# Minibinder variants against the rod phosphodiesterase β GAF domain

The target was the GAF domain of rod cGMP-specific 3',5'-cyclic phosphodiesterase subunit beta from Canis lupus familiaris.

Target sequence: NMERVVFKILRRLCTILRADRCSLFMYRQRNGVAELATRLFSVQPGSALEDCLVPPDSEIVFPLDIGVVGHVAQTKKMVNVQDVTECPHFSPFADELTGYETRNILATPIMNGKDVVAVIMALNKLDGPCFTSEDEDVFLKYLNFGTLNL

Starting minibinder: SEEEHEEARIRLVQRQMRLIAEYLYDRLQVQTAYGSADGPEAKRLLRQVDRKHAREVRRLQREFDRLMAQ

Predicted starting complex, target first:
């Protein structure tokens, strides 16, 4: 299914970026309110799909005005947060629920035309203090489906 | 060459992401039109969206697995 394809992509991105984990948040509207909800959470290179798929009753949900995920969905631009303690958009909500400590973030929107449909979020660079401009280039290279070789 | 194989993997991921974006968009349109995913008509339409994309998902997944095995 589609979630399995995204899961495999997230595992590869973790390896290539040297990120501790990656997650997918899906854009949705409920009763006219836009929000981002987890679908694949905390994917690491050694993860099993069934451990990362999030059922509806366990979703972590961000309104558009909360968190780095909401900020990315609003601006429709990739963000590189080198230090979350200096980022006004960072919300510790997911960390508090899970006991994880986020230090730095690389996140990008997934678009269909002008519309955001999801956000992919990589957390905690493993071999340096934060994600580099080379990491940004790799992230966009893998996720840029609007350029096709002819 | 190994460079040609890696470029093929990248292009395949790009095609997968476009399919994923189109799939998510189609599901979003149903949910927006009906206010939620819970009603019987919304569920019926979501199943149609899932079926529409299922064949392409299977094709790309098989191709991805083949490239990753190289």
């Amino acid at each position: 299914n589609m979630e399995r394809v995204v899961f495999k992509i997230l595992r590869r991105l973790c390896t290539i970026l040297r990120a501790d984990r990656c997650s997918l948040f899906m854009y949705r509207q409920r009763n006219g309110v836009a929000e981002l909800a987890t679908r694949l959470f905390s994917v690491q290179p050694g993860s099993a799909l069934e451990d990362c798929l999030v059922p509806p009753d366990s979703e972590i949900v961000f309104p558009l005005d909360i968190g780095v995920v909401g900020h990315v969905a609003q601006t429709k631009k990739m963000v590189n947060v080198q230090d979350v303690t200096e980022c006004p958009h960072f919300s510790p909500f997911a960390d508090e629920l899970t006991g994880y400590e986020t230090r730095n973030i690389l996140a990008t929107p997934i678009m269909n035309g002008k519309d955001v449909v999801a956000v992919i979020m990589a957390l905690n660079k493993l071999d340096g203090p934060c994600f580099t401009s080379e990491d940004e280039d790799v992230f966009l290279k893998y996720l840029n489906f609007g350029t096709l070789n002819l | 060459s190994e460079e040609e194989h890696e470029e093929a993997r990248i292009r395949l991921v790009q095609r997968q992401m476009r399919l994923i974006a189109e799939y998510l968009y189609d599901r979003l349109q149903v949910q927006t039109a009906y206010g939620s995913a819970d009603g019987p008509e919304a569920k019926r339409l979501l199943r149609q969206v899932d079926r529409k994309h299922a064949r392409e998902v299977r094709r790309l997944q098989r191709e991805f697995d083949r490239l990753m095995a190289q």

All structures and effects on binding described here were computed, and none was measured experimentally.

## I10E

I10E was strongly disfavored by the calculation relative to the starting design, the first incumbent. In binder helix 1, I10 had packed against target K141 and Y142, whereas the variant could not be placed reliably. Despite the nearby lysine, glutamate was probably a poor substitute for a nonpolar group covering the tyrosine ring and the lysine's hydrocarbon stem.

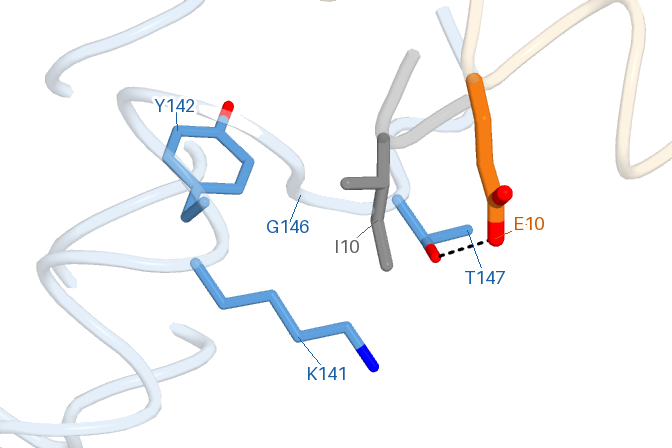
I10E beside target K141 and Y142, with the old side chain in gray, the new one in orange and target residues in blue. Here and below, any dashes link polar atoms that lie close in one sampled model; only those that persist from model to model count as bonds in the text.

## E6D/R18I

With E6D/R18I, predicted affinity decreased sharply. On helix 1, E6 had formed a salt bridge with target R12 and a hydrogen bond to target Y142, while R18 lay against target F145. No dependable complex emerged for the variant. The shorter aspartate may have fallen short of its partners, or isoleucine may have covered the ring less well, but the effects were not separated.

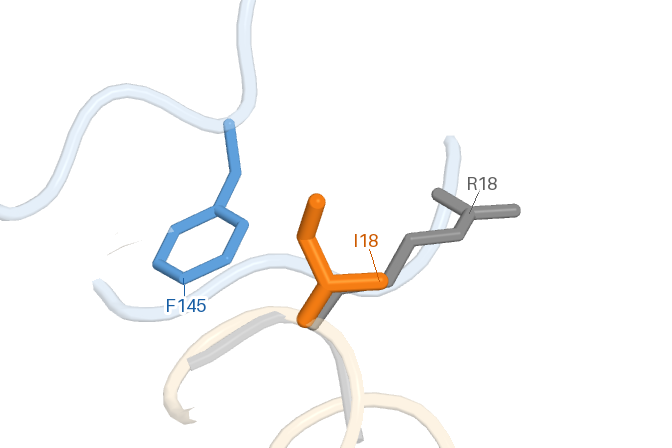
The R18I mutation next to target F145.

## I10L/V57S

I10L/V57S was predicted to be highly deleterious. It altered both the I10 contact with target K141 and Y142 and the helix 2 contact of V57 with target N1 and M2, and its binding geometry was uncertain. Leucine keeps isoleucine's size but changes its shape, and serine offers less nonpolar surface than valine. Either could have loosened the packing.

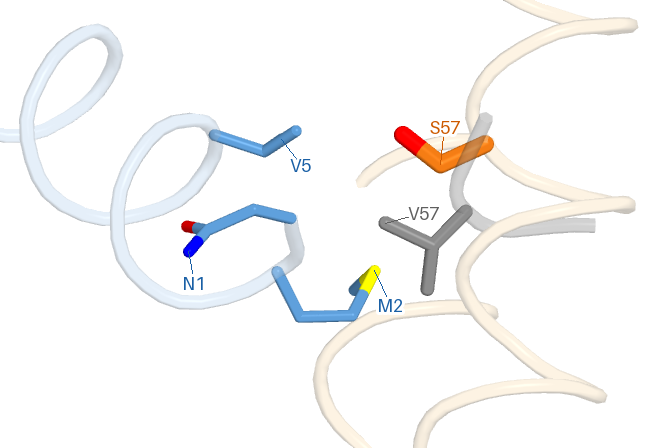
V57S with target N1, M2 and V5.

## D65K

The calculation heavily disfavored D65K. The incumbent's D65, on helix 2, made a salt bridge with target K8. The variant gave no trustworthy pose, but the charge reversal plausibly replaced that attraction with repulsion between two lysines.

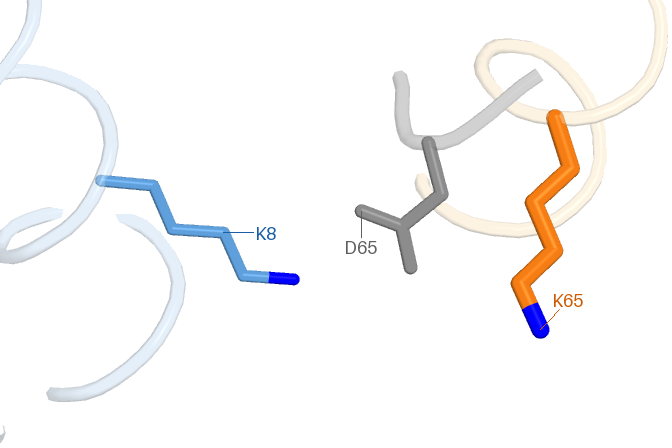
D65K near target K8, overlaid on the incumbent's pose.

## L24M

L24M brought a large decrease in predicted affinity. Binder L24, on helix 1, had rested against M26 and V117 in the target's strands; the methionine's contacts could not be established. Both side chains are hydrophobic, so the result suggested that this patch suited compact, branched leucine better than a longer, more flexible chain.

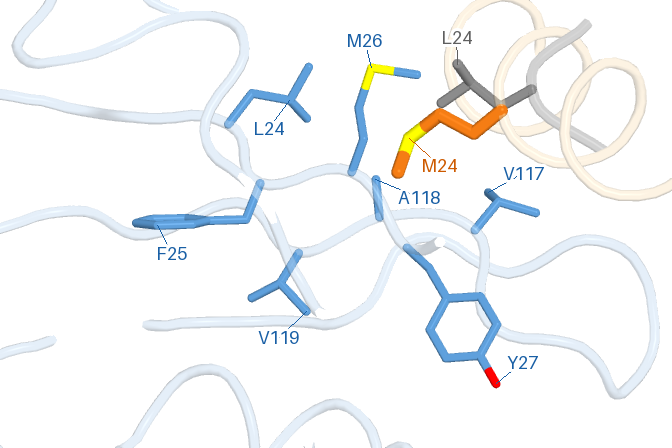
Binder L24M superposed on the incumbent's pose, among target residues including M26, Y27 and V117.

## E6R

E6R was predicted to be strongly deleterious. It removed the carboxylate that had engaged target R12 and Y142, and left no well-defined complex. Binder R9 already lay close to target R12, so another arginine probably concentrated too much positive charge there.

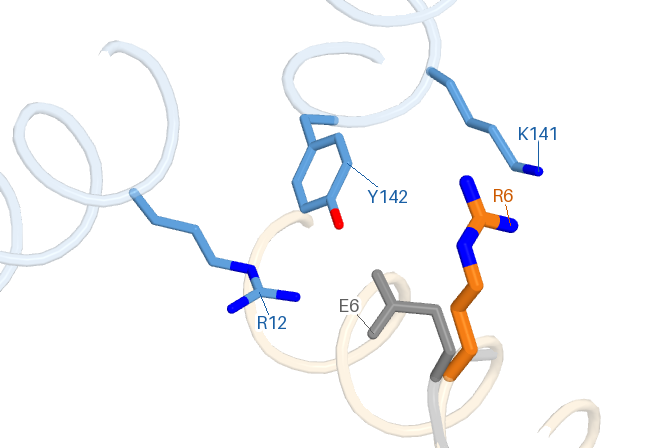
E6R laid onto the incumbent's pose, with target R12, K141 and Y142.

## Q61Y

Predicted affinity decreased with Q61Y. On helix 2, Q61 had packed against target R4 and V5, but the tyrosine's placement was unresolved. A bulky, rigid ring may have fitted poorly against this positively charged stretch of target helix.

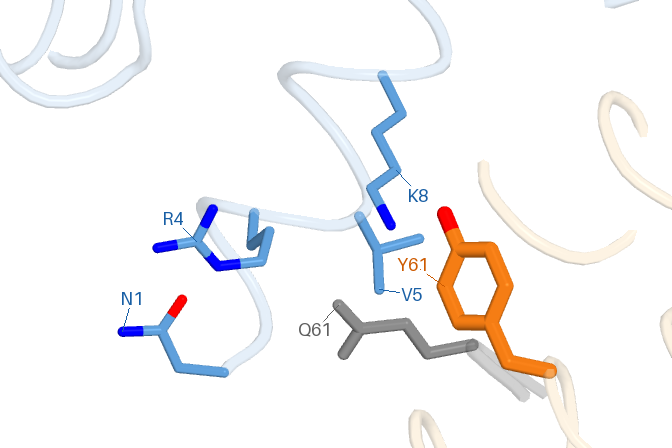
Q61Y in the incumbent's pose, facing target N1, R4, V5 and K8.

## Q14W/R18L

Q14W/R18L was disfavored by a wide margin in the calculation. Q14, on helix 1, had hydrogen-bonded to the backbone of target K141 and N144, near the contact between binder R18 and target F145. The variant lacked a reliable pose. Tryptophan was unlikely to reproduce the amide's bonding geometry, although R18L may also have contributed.

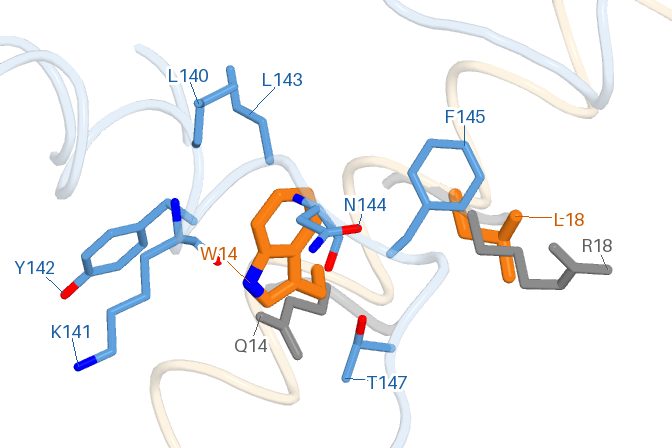
Q14W/R18L overlaid on the incumbent's pose, near target K141, N144 and F145.

## I10Y/I20L

For I10Y/I20L, predicted affinity fell steeply. These helix 1 isoleucines had met separate patches, I10 at target K141 and Y142 and I20 at target M2 and V6. Neither replacement could be positioned with confidence. The result was consistent with a preference for isoleucine's shape at position 10, though only I10E had changed that position alone.

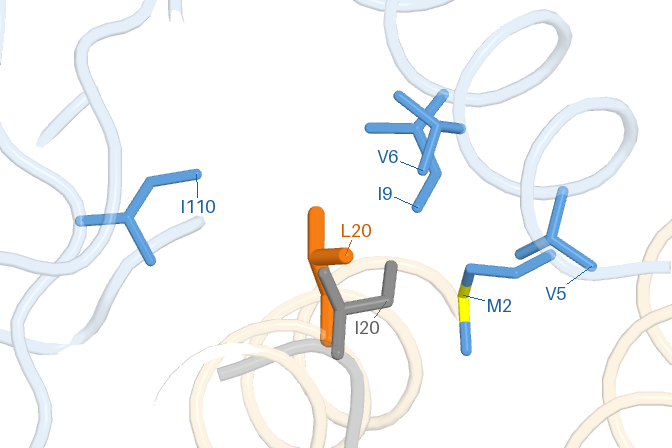
I20L among target M2, V5, V6, I9 and I110.

## Q31V

Q31V was predicted to be very deleterious. Binder Q31, late in helix 1, had only grazed target R28, and the variant yielded no convincing complex. The contacts did not explain so large an effect.

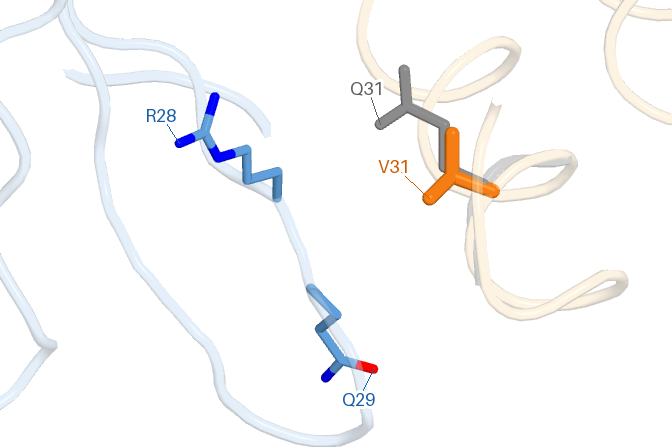
Q31V placed in the incumbent's pose beside target R28 and Q29.

## Q14S/A21M

The calculation strongly disfavored Q14S/A21M, leaving the starting design as the incumbent. Binder Q14 had reached the target backbone at K141 and N144, and A21, further along helix 1, had sat against target F145. The new contacts were indeterminate. Serine may have been too short for those hydrogen bonds, methionine too large for the alanine's space, or both.

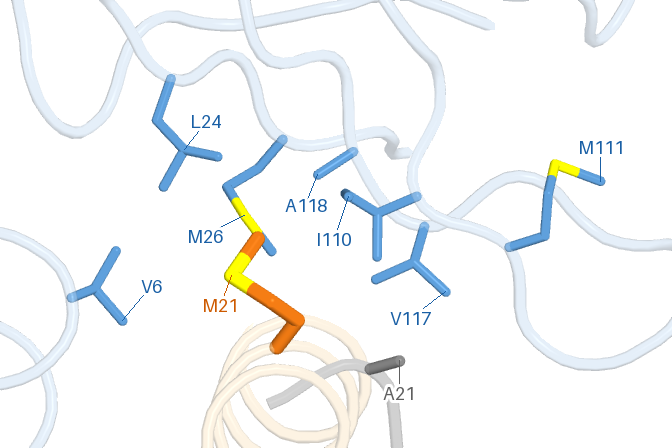
A21M with nearby target residues, including M26, I110 and V117.

## Q61E

With Q61E, predicted affinity increased greatly, and the variant became the incumbent. E61 retained the glutamine's packing on target R4 and V5 and added salt bridges to target R4 and K8. Glutamate has nearly the same shape as glutamine, so it probably supplied a complementary charge without the bulk that tyrosine had introduced.

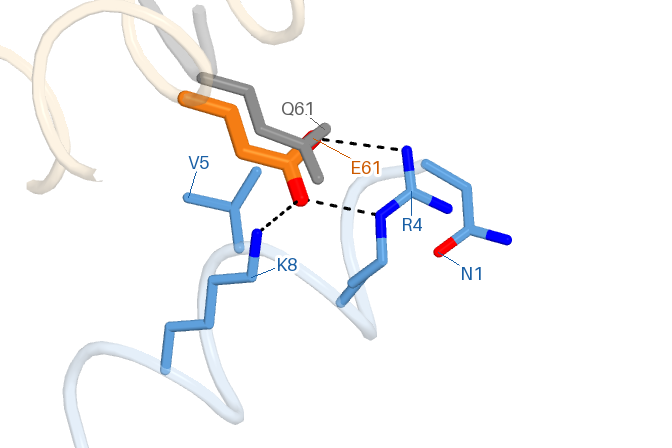
Q61E facing target N1, R4, V5 and K8.

## R9E/S36G

R9E/S36G was predicted to be beneficial, and both mutations joined Q61E in the incumbent. On helix 1, R9 had placed a positive charge near target R12. E9 instead formed a salt bridge with that arginine, hydrogen-bonded to target Y142 and packed against both. Binder E6 lost its bonds to the same pair, and binder V13 lost contact with target I9.

In the binder's loop, S36 had made no steady contact, while G36 brushed target Q29, R30 and N31. Neighboring G35 gained a backbone hydrogen bond with target G32, perhaps helped by the added flexibility. Binder M17 also reached target I120, and binder F64 reached target R12. Relief of charge repulsion was a plausible source of the gain, but neither mutation was tested alone.

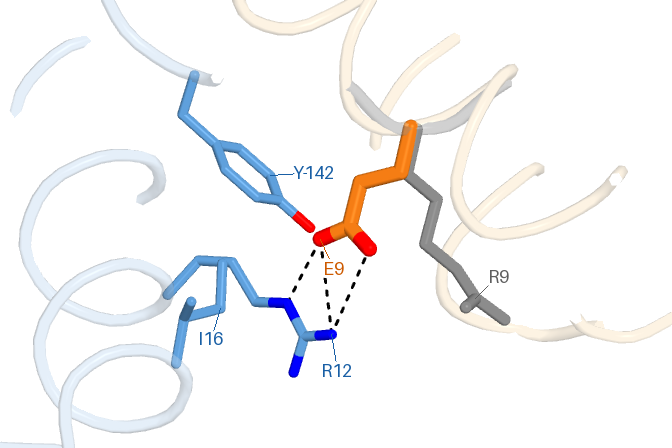
R9E with target R12, I16 and Y142.

## T32R

T32R was predicted to be neutral and was not retained. At the end of helix 1, T32 had made only glancing contact with target Q29, whereas R32 formed a salt bridge with target D115. The cost of desolvating and ordering a flexible arginine may have offset the new attraction.

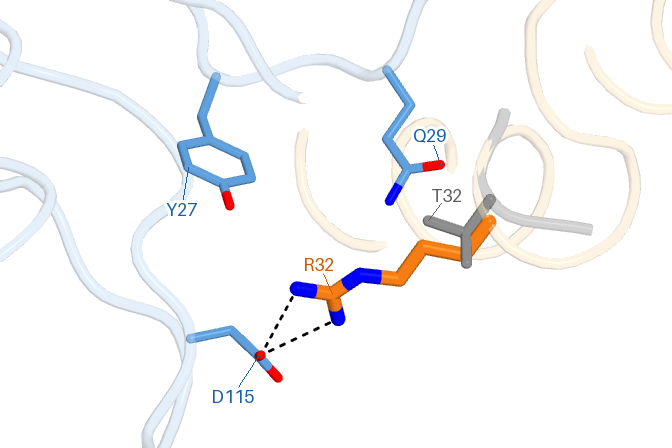
T32R near target Y27, Q29 and D115.

## Q16I

The calculation favored Q16I, which was carried into the incumbent. On helix 1, Q16 had packed against target V5 and I9, and the isoleucine kept only the I9 contact. Binder V13 and F64 also gained contact with target I9, while binder M17 lost it. Binder E9 kept its salt bridge but lost its packing on target R12 and its hydrogen bond to target Y142. Replacing a polar amide with hydrocarbon probably gave target I9 a more suitable nonpolar cover.

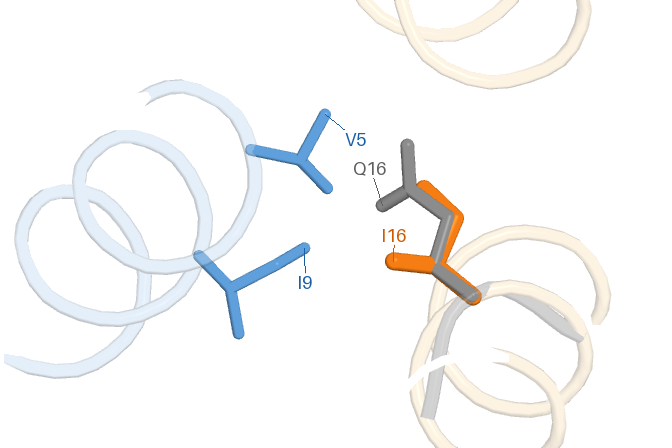
Binder Q16I beside target V5 and I9.

## V13I

Predicted affinity was essentially unchanged by V13I, so the incumbent kept valine. Either residue at this helix 1 position packed on target I9 and Y142, although in the variant binder I20 lost contact with target M2. The extra carbon appeared to be tolerated without reaching a new partner.

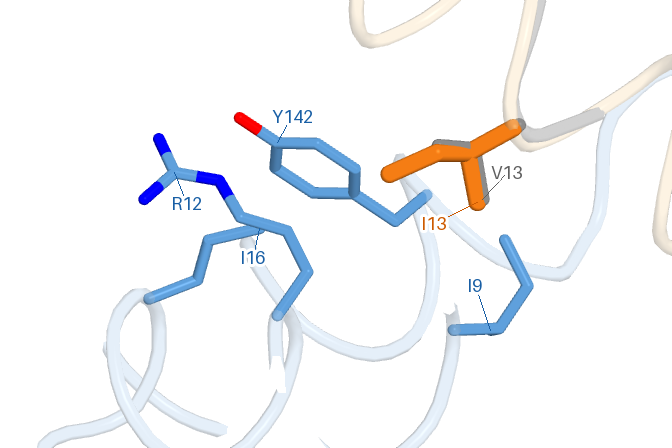
V13I among target I9, R12, I16 and Y142.

## E22D/Q31L

E22D/Q31L came out neutral in the calculation and was not adopted. On helix 1, D22 hydrogen-bonded to target N112, which E22 had scarcely reached. In this incumbent, Q31 packed on target R28 and hydrogen-bonded to the backbone of target Q29, whereas L31 only skimmed them. The bond between binder G35 and target G32 disappeared, and binder L19 replaced I20 against target M2. Gains and losses may have cancelled.

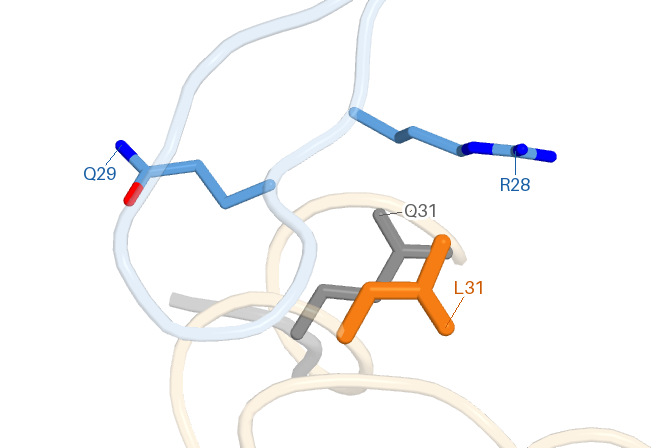
Q31L alongside target R28 and Q29.

## R18P/E61D

R18P/E61D was predicted to be deleterious, and the incumbent stood. P18 gave up the arginine's packing on target F145 and lay just within reach of target N144. D61 kept the contact with target V5 and the salt bridge to target K8, but lost the bridge to target R4 and the packing on both basic residues.

Among other shifts, binder I16 moved from target I9 to V5, binder M17 left target I120, and binder E9 regained its hydrogen bond to target Y142. Aspartate's shorter reach and proline's tendency to disrupt helices were both plausible causes.

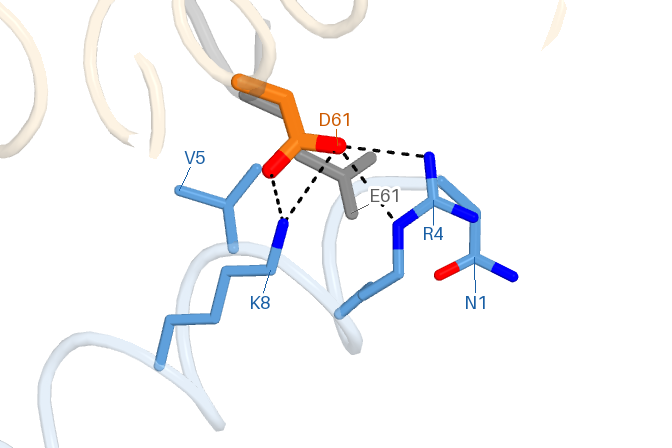
E61D with target N1, R4, V5 and K8.

## R9E/Q16I/S36G/Q61E and what the target wants

The best design overall carried R9E/Q16I/S36G/Q61E. Its interface was confidently modelled, and its predicted affinity was far above that of the start.

Final sequence: SEEEHEEAEIRLVQRIMRLIAEYLYDRLQVQTAYGGADGPEAKRLLRQVDRKHAREVRRLEREFDRLMAQ

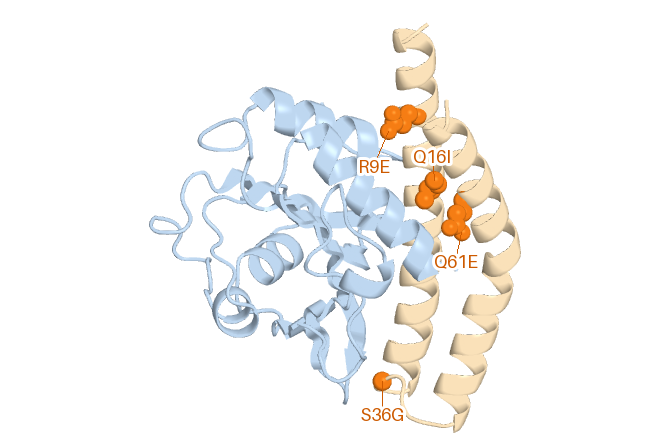
The whole final complex, with the target in pale blue, the binder in pale orange and side chains that differ from the start as orange spheres.

The predictions favored acidic binder residues opposite the target's basic helix: E61 for target R4 and K8, D65 for target K8, and E9 for target R12, a role E6 had held earlier. They also favored closely fitting nonpolar side chains on helix 1, with I10 against target K141 and Y142, valine or isoleucine at 13 and isoleucine at 16 against target I9, and L24 against target M26 and V117. Binder M17, I20, A21 and F64 extended the modelled packing, and binder Q14 bonded to the target backbone, though none of these was varied alone.

The calculations argued against positive charge at binder positions 6 and 65, glutamate at 10, methionine at 24, valine at 31 and tyrosine at 61. Every pair of mutations that replaced binder Q14 or R18 was also disfavored. Added polar contacts at binder positions 22 and 32 came with no net predicted gain, whereas the favored variants matched the charge of the target's basic helix or covered its nonpolar face.